# Nanobody swaps against an EAD1-containing protein

The target is an effector-associated domain EAD1-containing protein from Pseudomonadota.

Target sequence: MPPQDPWAALESALIEVYPFGPRDQEIWSRAGGDLSRLEFHSTGQAAWHSALRKLKQGGGGRSITFAALLKTALEDFSNHPILAAIQAP

Starting nanobody: QVKLEESGGGLVQAGGSLRLSCAASGSTSSLVFMGWFRQAPGKEREFVADIRWGSDRTYYADSVKGRFTIYRDNYKNTVYLQMNSLKPEDTAVYYCNAGDGTTYKRYWGQGTQVTVSS

Predicted complex (target, then binder):
Amino acid sequence: MPPQDPWAALESALIEVYPFGPRDQEIWSRAGGDLSRLEFHSTGQAAWHSALRKLKQGGGGRSITFAALLKTALEDFSNHPILAAIQAP
Amino acid sequence: QVKLEESGGGLVQAGGSLRLSCAASGSTSSLVFMGWFRQAPGKEREFVADIRWGSDRTYYADSVKGRFTIYRDNYKNTVYLQMNSLKPEDTAVYYCNAGDGTTYKRYWGQGTQVTVSS
Repeated sequence: MPPQDPWAALESALIEVYPFGPRDQEIWSRAGGDLSRLEFHSTGQAAWHSALRKLKQGGGGRSITFAALLKTALEDFSNHPILAAIQAP
Repeated sequence: QVKLEESGGGLVQAGGSLRLSCAASGSTSSLVFMGWFRQAPGKEREFVADIRWGSDRTYYADSVKGRFTIYRDNYKNTVYLQMNSLKPEDTAVYYCNAGDGTTYKRYWGQGTQVTVSS
């Protein structure tokens, strides 16, 4: 059954598997984002929360979308139970 | 599970080179990437480079691009980080890191110190 709030589910999973934020494993850039559009934060949790808020508002880089970020994360962690259940809004 | 052992750290003059090694042992069949992070005193641990385990595709942080090269041994679960044109700002503890695609866990080595004197 897909999560009821796909944004919250994506945030919690990304914090878990990329604990150093959107820079971790170059995930943001690999998904088509632009790290220069993101604000600095001292924790991965705060960095992800801020980055996903920008993404929800249409920011964060030219090619990044919810679906692109989810797909990129699934290339790394295809068996993650939350990521695998998420449907893009 | 997976154990990571780093080697190759040390003291080097600015402009010099070092090669770090990281050997993975244990249940390594589902690793999807291996790579390196570093942490300087008073700073957060930051991504340096990784290599993808199937495709051998590599990714680098902007601060090291063109100076560092990550590669692997085809016959071992070992990755190397060739660090050239070293600068004092590269001084840090370098941590090997791996990601498991089945368990989604991140594994870490104990770290190896790299010190670049001016």

None of these binders has been made or tested; all structures and binding effects are computed predictions.

## CDR3 and its neighbours

Problem: Does Y104G, in the binder's CDR3, cost any binding?

Solution: Yes, much of the predicted binding is lost. Y104 lies against target V17, F77, H80 and P81, and without its ring the mutant cannot be placed reliably on the target. The loop in this form seems to need that packing. The starting design remains the baseline, the best so far and the source of the next mutant.

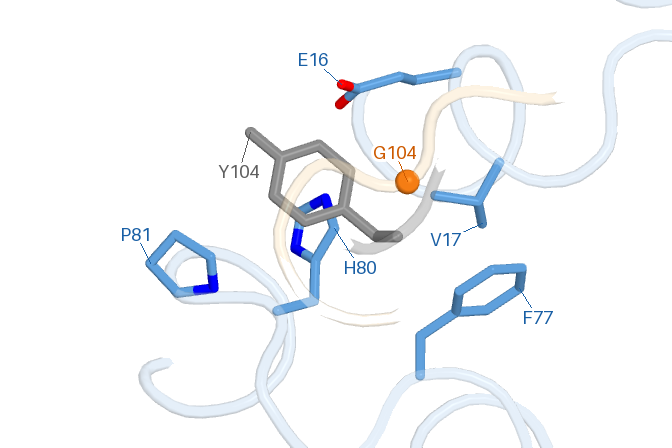
Y104G, old side chain in gray and new in orange, with target E16, V17, F77, H80 and P81 in blue. In every panel, a dashed line is a polar contact in that particular model; some don't hold up in repeat predictions, and the text doesn't count them.

Problem: Does the CDR3 swap D100T tend to improve or spoil binding?

Solution: It tends to spoil predicted binding. D100 only grazes target F77, yet threonine leaves the binder's placement uncertain. So little contact does not explain the loss. D100 stays.

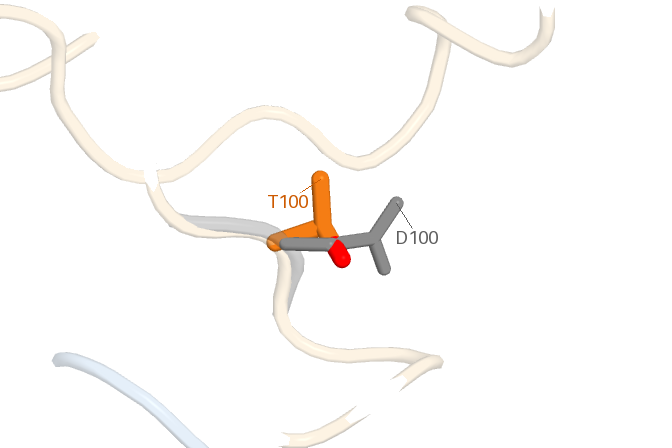
D100T, with no target residue near enough to draw.

Problem: Would Y59E+N97Q+R106Y, spanning CDR2 and CDR3, be a stronger or weaker candidate?

Solution: Far weaker, by prediction. In the baseline, Y59 rests on target E26 and R30, and N97 hydrogen-bonds to target Q25. R106 forms a salt bridge with target D24, bonds to the target's V17 backbone and lies against its Q25. The mutant has no dependable fit and is dropped. Losing arginine's charge is a plausible cause, but no swap is isolated.

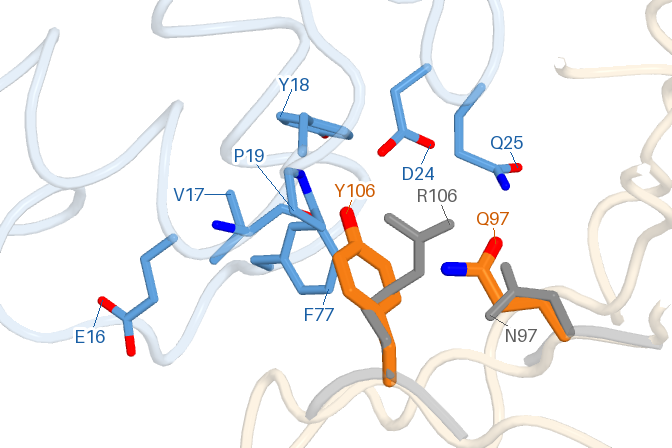
R106Y and N97Q, overlaid on the baseline pose, with target E16, V17, Y18, P19, D24, Q25 and F77.

Problem: Describe the change in predicted affinity from V32I+Y104A+R106E.

Solution: Predicted affinity falls sharply, and no reliable complex emerges. V32I enlarges a CDR1 residue that brushes target D76, Y104A removes the packed ring, and R106E puts an acid where arginine paired with target D24. Lost packing and charge repulsion may both contribute. The baseline stands.

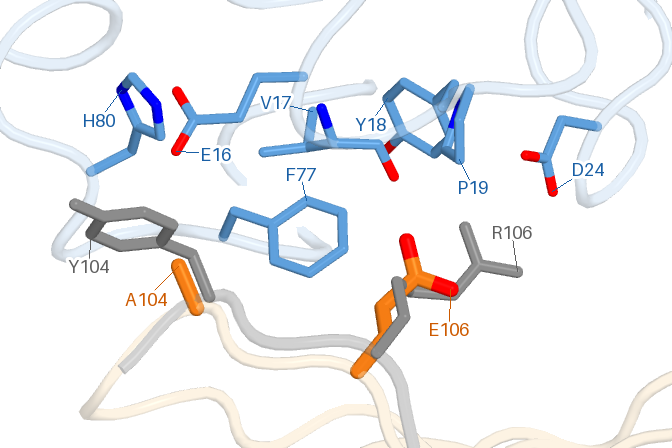
R106E and Y104A, overlaid on the baseline pose, with target E16, V17, Y18, P19, D24, F77 and H80.

Problem: Is the CDR3 mutant G101A+T102G+Y104G worse at binding than the baseline?

Solution: No, it is predicted to be better, and becomes the baseline. Previously, G101 skimmed target D76, F77 and N79, while T102 made no lasting contact. Now A101 and G102 both hydrogen-bond through their backbones to target N79, and G104 only brushes the surface. Elsewhere, binder D50 and R52 gain hydrogen bonds to target Q25, binder F47 leaves target Q25 and E26, and binder Y59 leaves target R30.

Y104G is damaging alone, so its neighbours apparently allow a different loop arrangement in which backbone bonds replace ring packing.

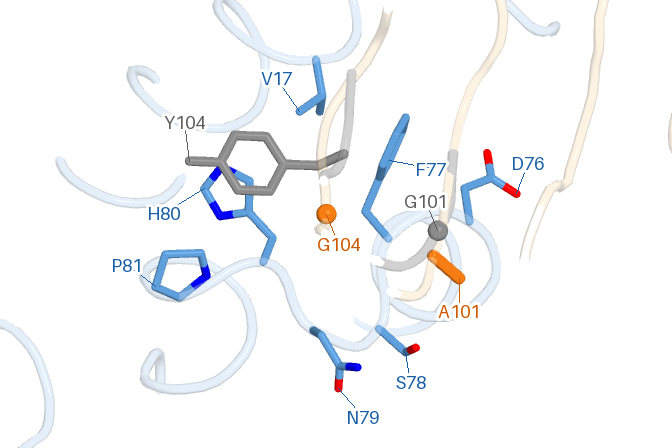
Y104G and G101A, with target V17, D76, F77, S78, N79, H80 and P81.

Problem: Does F33N+Y59W+A101T, with a swap in each CDR, cost any binding?

Solution: Yes, the predicted loss is large. F33N removes a ring lying on target Q25 and F77, Y59W adds bulk beside target E26, and A101T puts a branched side chain where the backbone bonds to target N79. The mutant's placement is too uncertain to show which matters, and none is kept.

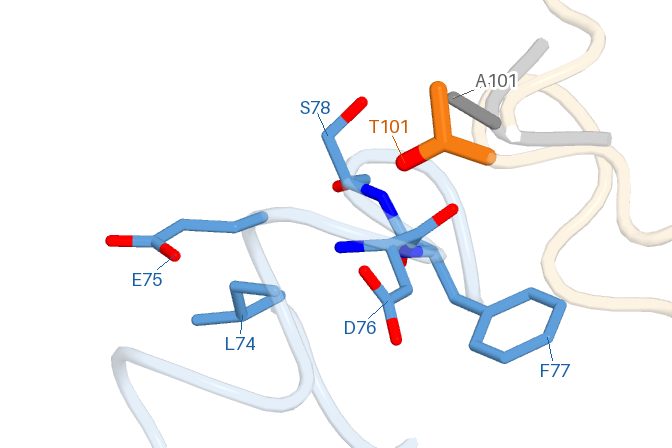
A101T, overlaid on the baseline pose, with target L74, E75, D76, F77 and S78.

Problem: Please say whether G99L, in CDR3, tends to improve or spoil binding.

Solution: It spoils predicted binding badly. G99 lightly touches target F77, and leucine yields no convincing complex. There may be no room for a side chain, or the loop may need backbone angles that glycine adopts most easily. G99 stays.

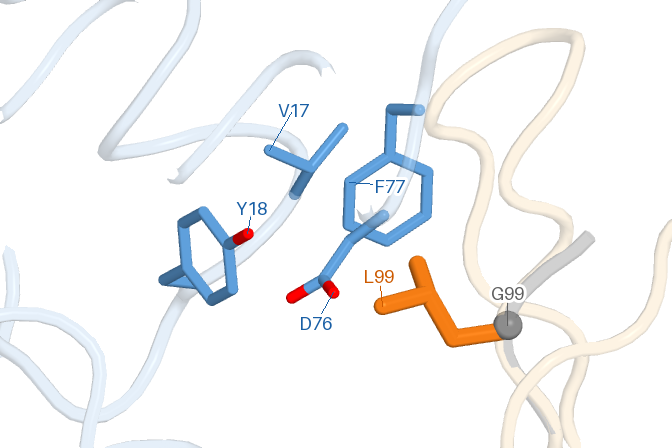
G99L, overlaid on the baseline pose, with target V17, Y18, D76 and F77.

## The CDR2 edge

Problem: Would D56G be a stronger or weaker candidate?

Solution: Stronger, by prediction, and the swap is kept. Neither residue makes steady contact with the target, so contacts do not explain the gain. Glycine might ease a turn in CDR2, or shedding negative charge might suit this acidic site.

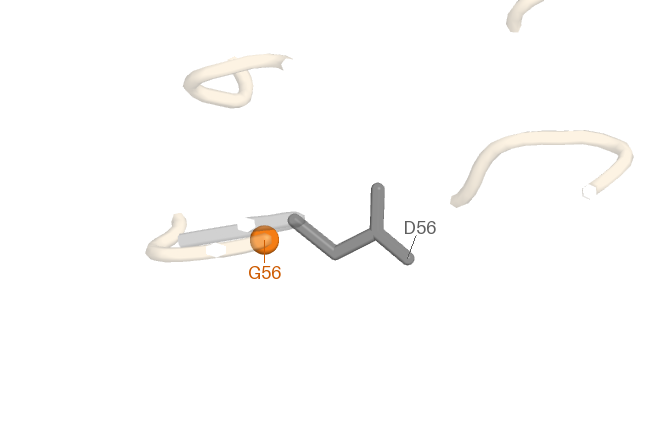
D56G, with no target residue near enough to draw.

Problem: Describe the change in predicted affinity from Y59N.

Solution: Predicted affinity rises, and N59 joins the baseline. Tyrosine leans on target E26, whereas the smaller, polar asparagine hardly reaches it. The ring seems dispensable in this arrangement, although reduced contact does not itself explain an improvement.

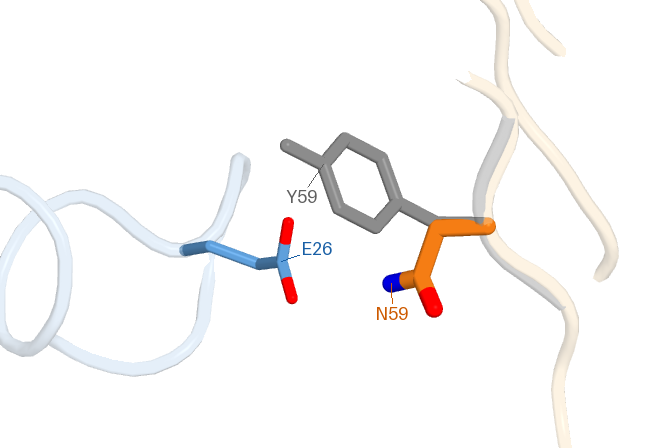
Y59N, with target E26.

## The loops facing target residues 76 to 80

Problem: Is G104Q, in CDR3, worse at binding than the baseline?

Solution: Yes, it is predicted to be far worse. Where glycine only skims the target, glutamine packs against target F77, N79 and H80 and hydrogen-bonds to the target backbone at S78, N79 and H80. However, binder A101 loses the backbone bonds it now makes to target S78 and N79, and binder G102 loses its bond to N79. Glutamine seems to displace a more valuable interaction, so G104 stays.

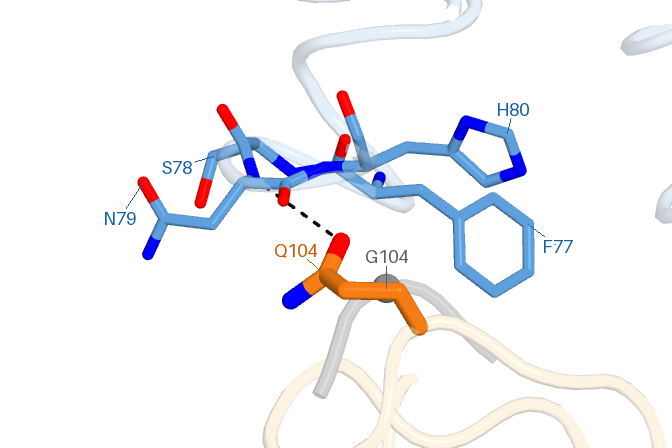
G104Q, with target F77, S78, N79 and H80.

Problem: Does R57E+G99S+K105Y cost any binding?

Solution: Yes, predicted binding drops steeply, with no trustworthy placement. R57, in CDR2, forms a salt bridge with target E26, which glutamate would be expected to repel. In CDR3, G99 and K105 both graze target F77, and both swaps add bulk. Charge reversal and crowding cannot be separated here. The baseline stands.

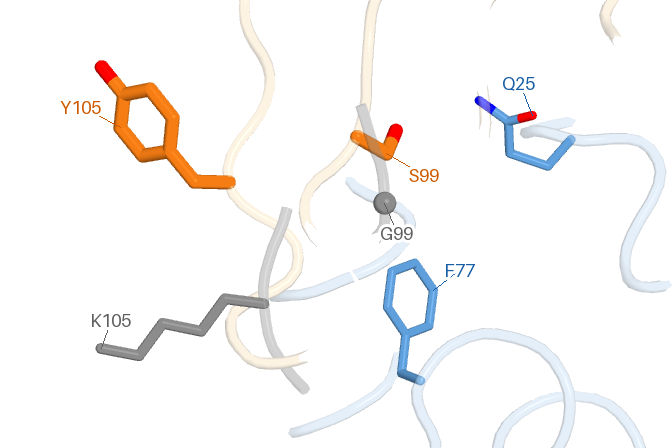
G99S and K105Y, overlaid on the baseline pose, with target Q25 and F77.

Problem: Does the CDR1 swap V32D tend to improve or spoil binding?

Solution: It spoils predicted binding severely. V32 now sits against target D76, and the mutant has no clear binding arrangement. Aspartate replaces a small hydrophobic contact with a negative charge beside another, so repulsion is the likely cause. V32 stays.

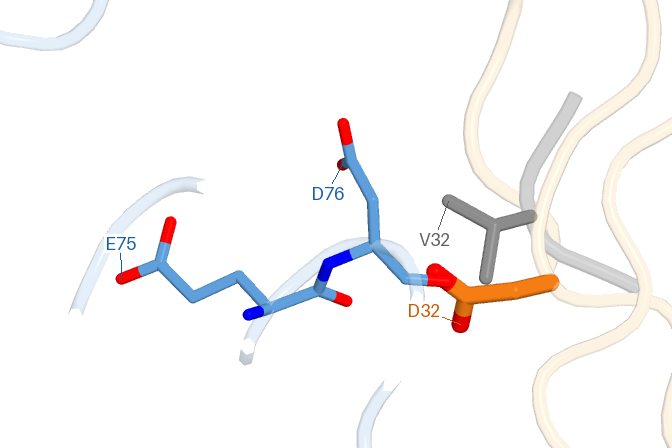
V32D, with target E75 and D76.

Problem: Would the CDR3 mutant D100G be a stronger or weaker candidate?

Solution: Far weaker, by prediction. Both residues merely brush target D76 and F77, and binder A101 even gains a backbone bond to target D76, so contacts do not account for the loss. Since threonine also fares worse here, aspartate may help shape the loop. It is retained.

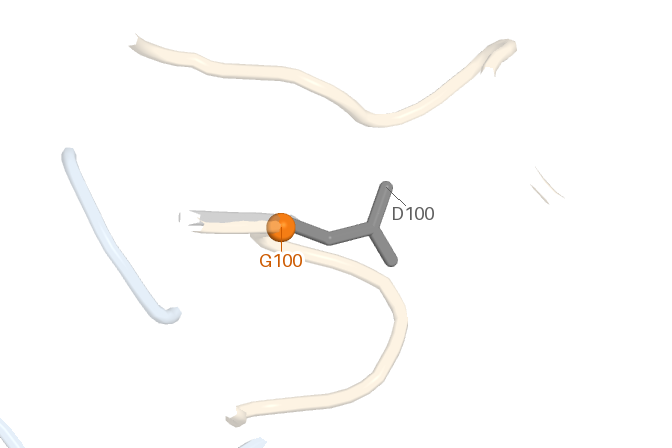
D100G, with no target residue near enough to draw.

Problem: Describe the change in predicted affinity from G99M, in CDR3.

Solution: Predicted affinity falls sharply. Glycine's light contact with target F77 gives way to an uncertain placement. Flexible, unbranched methionine fares as leucine does, which again suggests tight space or a need for glycine's backbone freedom. G99 stays.

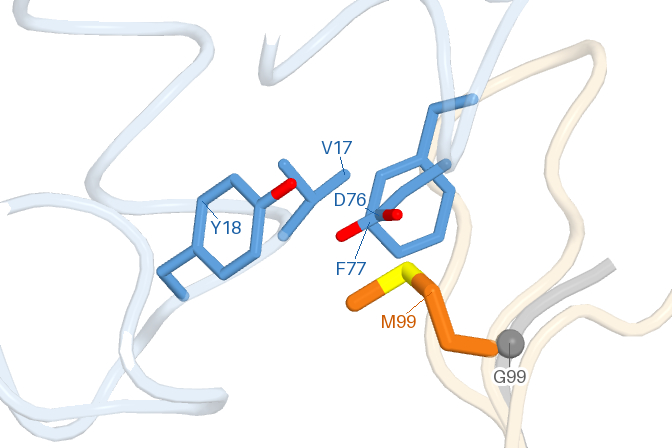
G99M, overlaid on the baseline pose, with target V17, Y18, D76 and F77.

Problem: Is A101G, which restores the starting residue in CDR3, worse at binding than the baseline?

Solution: Yes, it is predicted to be worse. The backbone bonds to target S78 and N79 survive, so they do not explain the difference. This swap isolates a benefit from alanine's methyl group, which may steady the loop in its bound shape. A101 is kept.

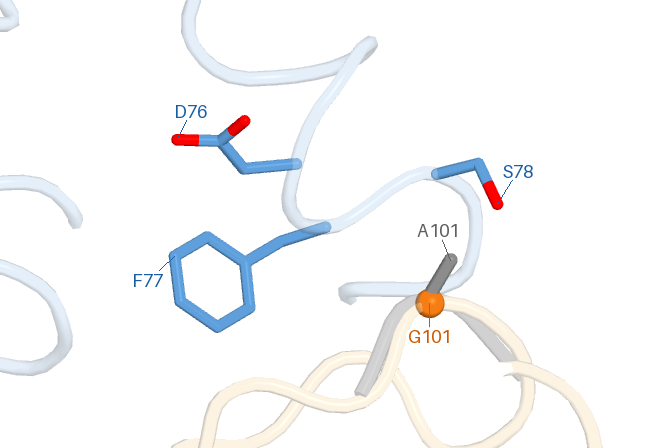
A101G, with target D76, F77 and S78.

Problem: Does F33L, in CDR1, cost any binding?

Solution: Yes, the predicted cost is large. F33 lies against target Q25 and F77, and leucine gives no reliable complex. Leucine is also hydrophobic, so the position probably needs the ring's size and flat face. F33 stays.

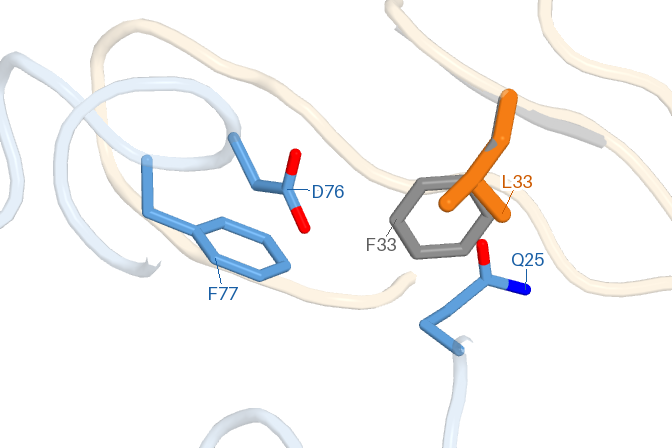
F33L, overlaid on the baseline pose, with target Q25, D76 and F77.

## The whole interface

The best design is D56G+Y59N+G101A+T102G+Y104G. It is predicted to bind far better than the start, with a confidently modelled interface.

Final sequence: QVKLEESGGGLVQAGGSLRLSCAASGSTSSLVFMGWFRQAPGKEREFVADIRWGSGRTNYADSVKGRFTIYRDNYKNTVYLQMNSLKPEDTAVYYCNAGDAGTGKRYWGQGTQVTVSS

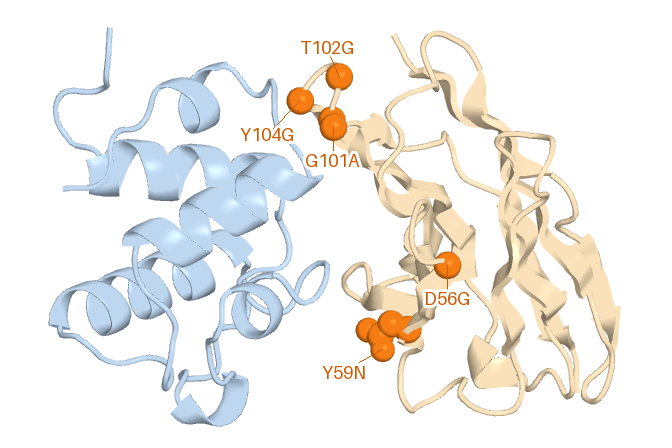
The final complex, target pale blue and binder pale orange, with side chains that differ from the start as orange spheres.

The predictions favor a CDR3 that meets target S78 and N79 with its backbone, using the small residues A101, G102 and G104 together. They also favor glycine at binder position 99 and aspartate at 100, despite their scant contacts. In CDR1, they favor aromatic F33 against target Q25 and F77, and nonpolar V32 against target D76. At the CDR2 edge, G56 and N59 are preferred.

Binder arginines R52, R57 and R106 pair with target D76, E26 and D24, respectively. Binder D50 and R52 hydrogen-bond to target Q25, while framework F37, R45 and W108 pack around target F20. None of these binder residues is swapped alone, so their importance is inferred from the modelled contacts.

The predictions disfavor new acids facing the target's acids, bulk at binder position 99, loss of the ring at 33, and a side chain at 104 that gains contacts at the expense of the loop's backbone bonds.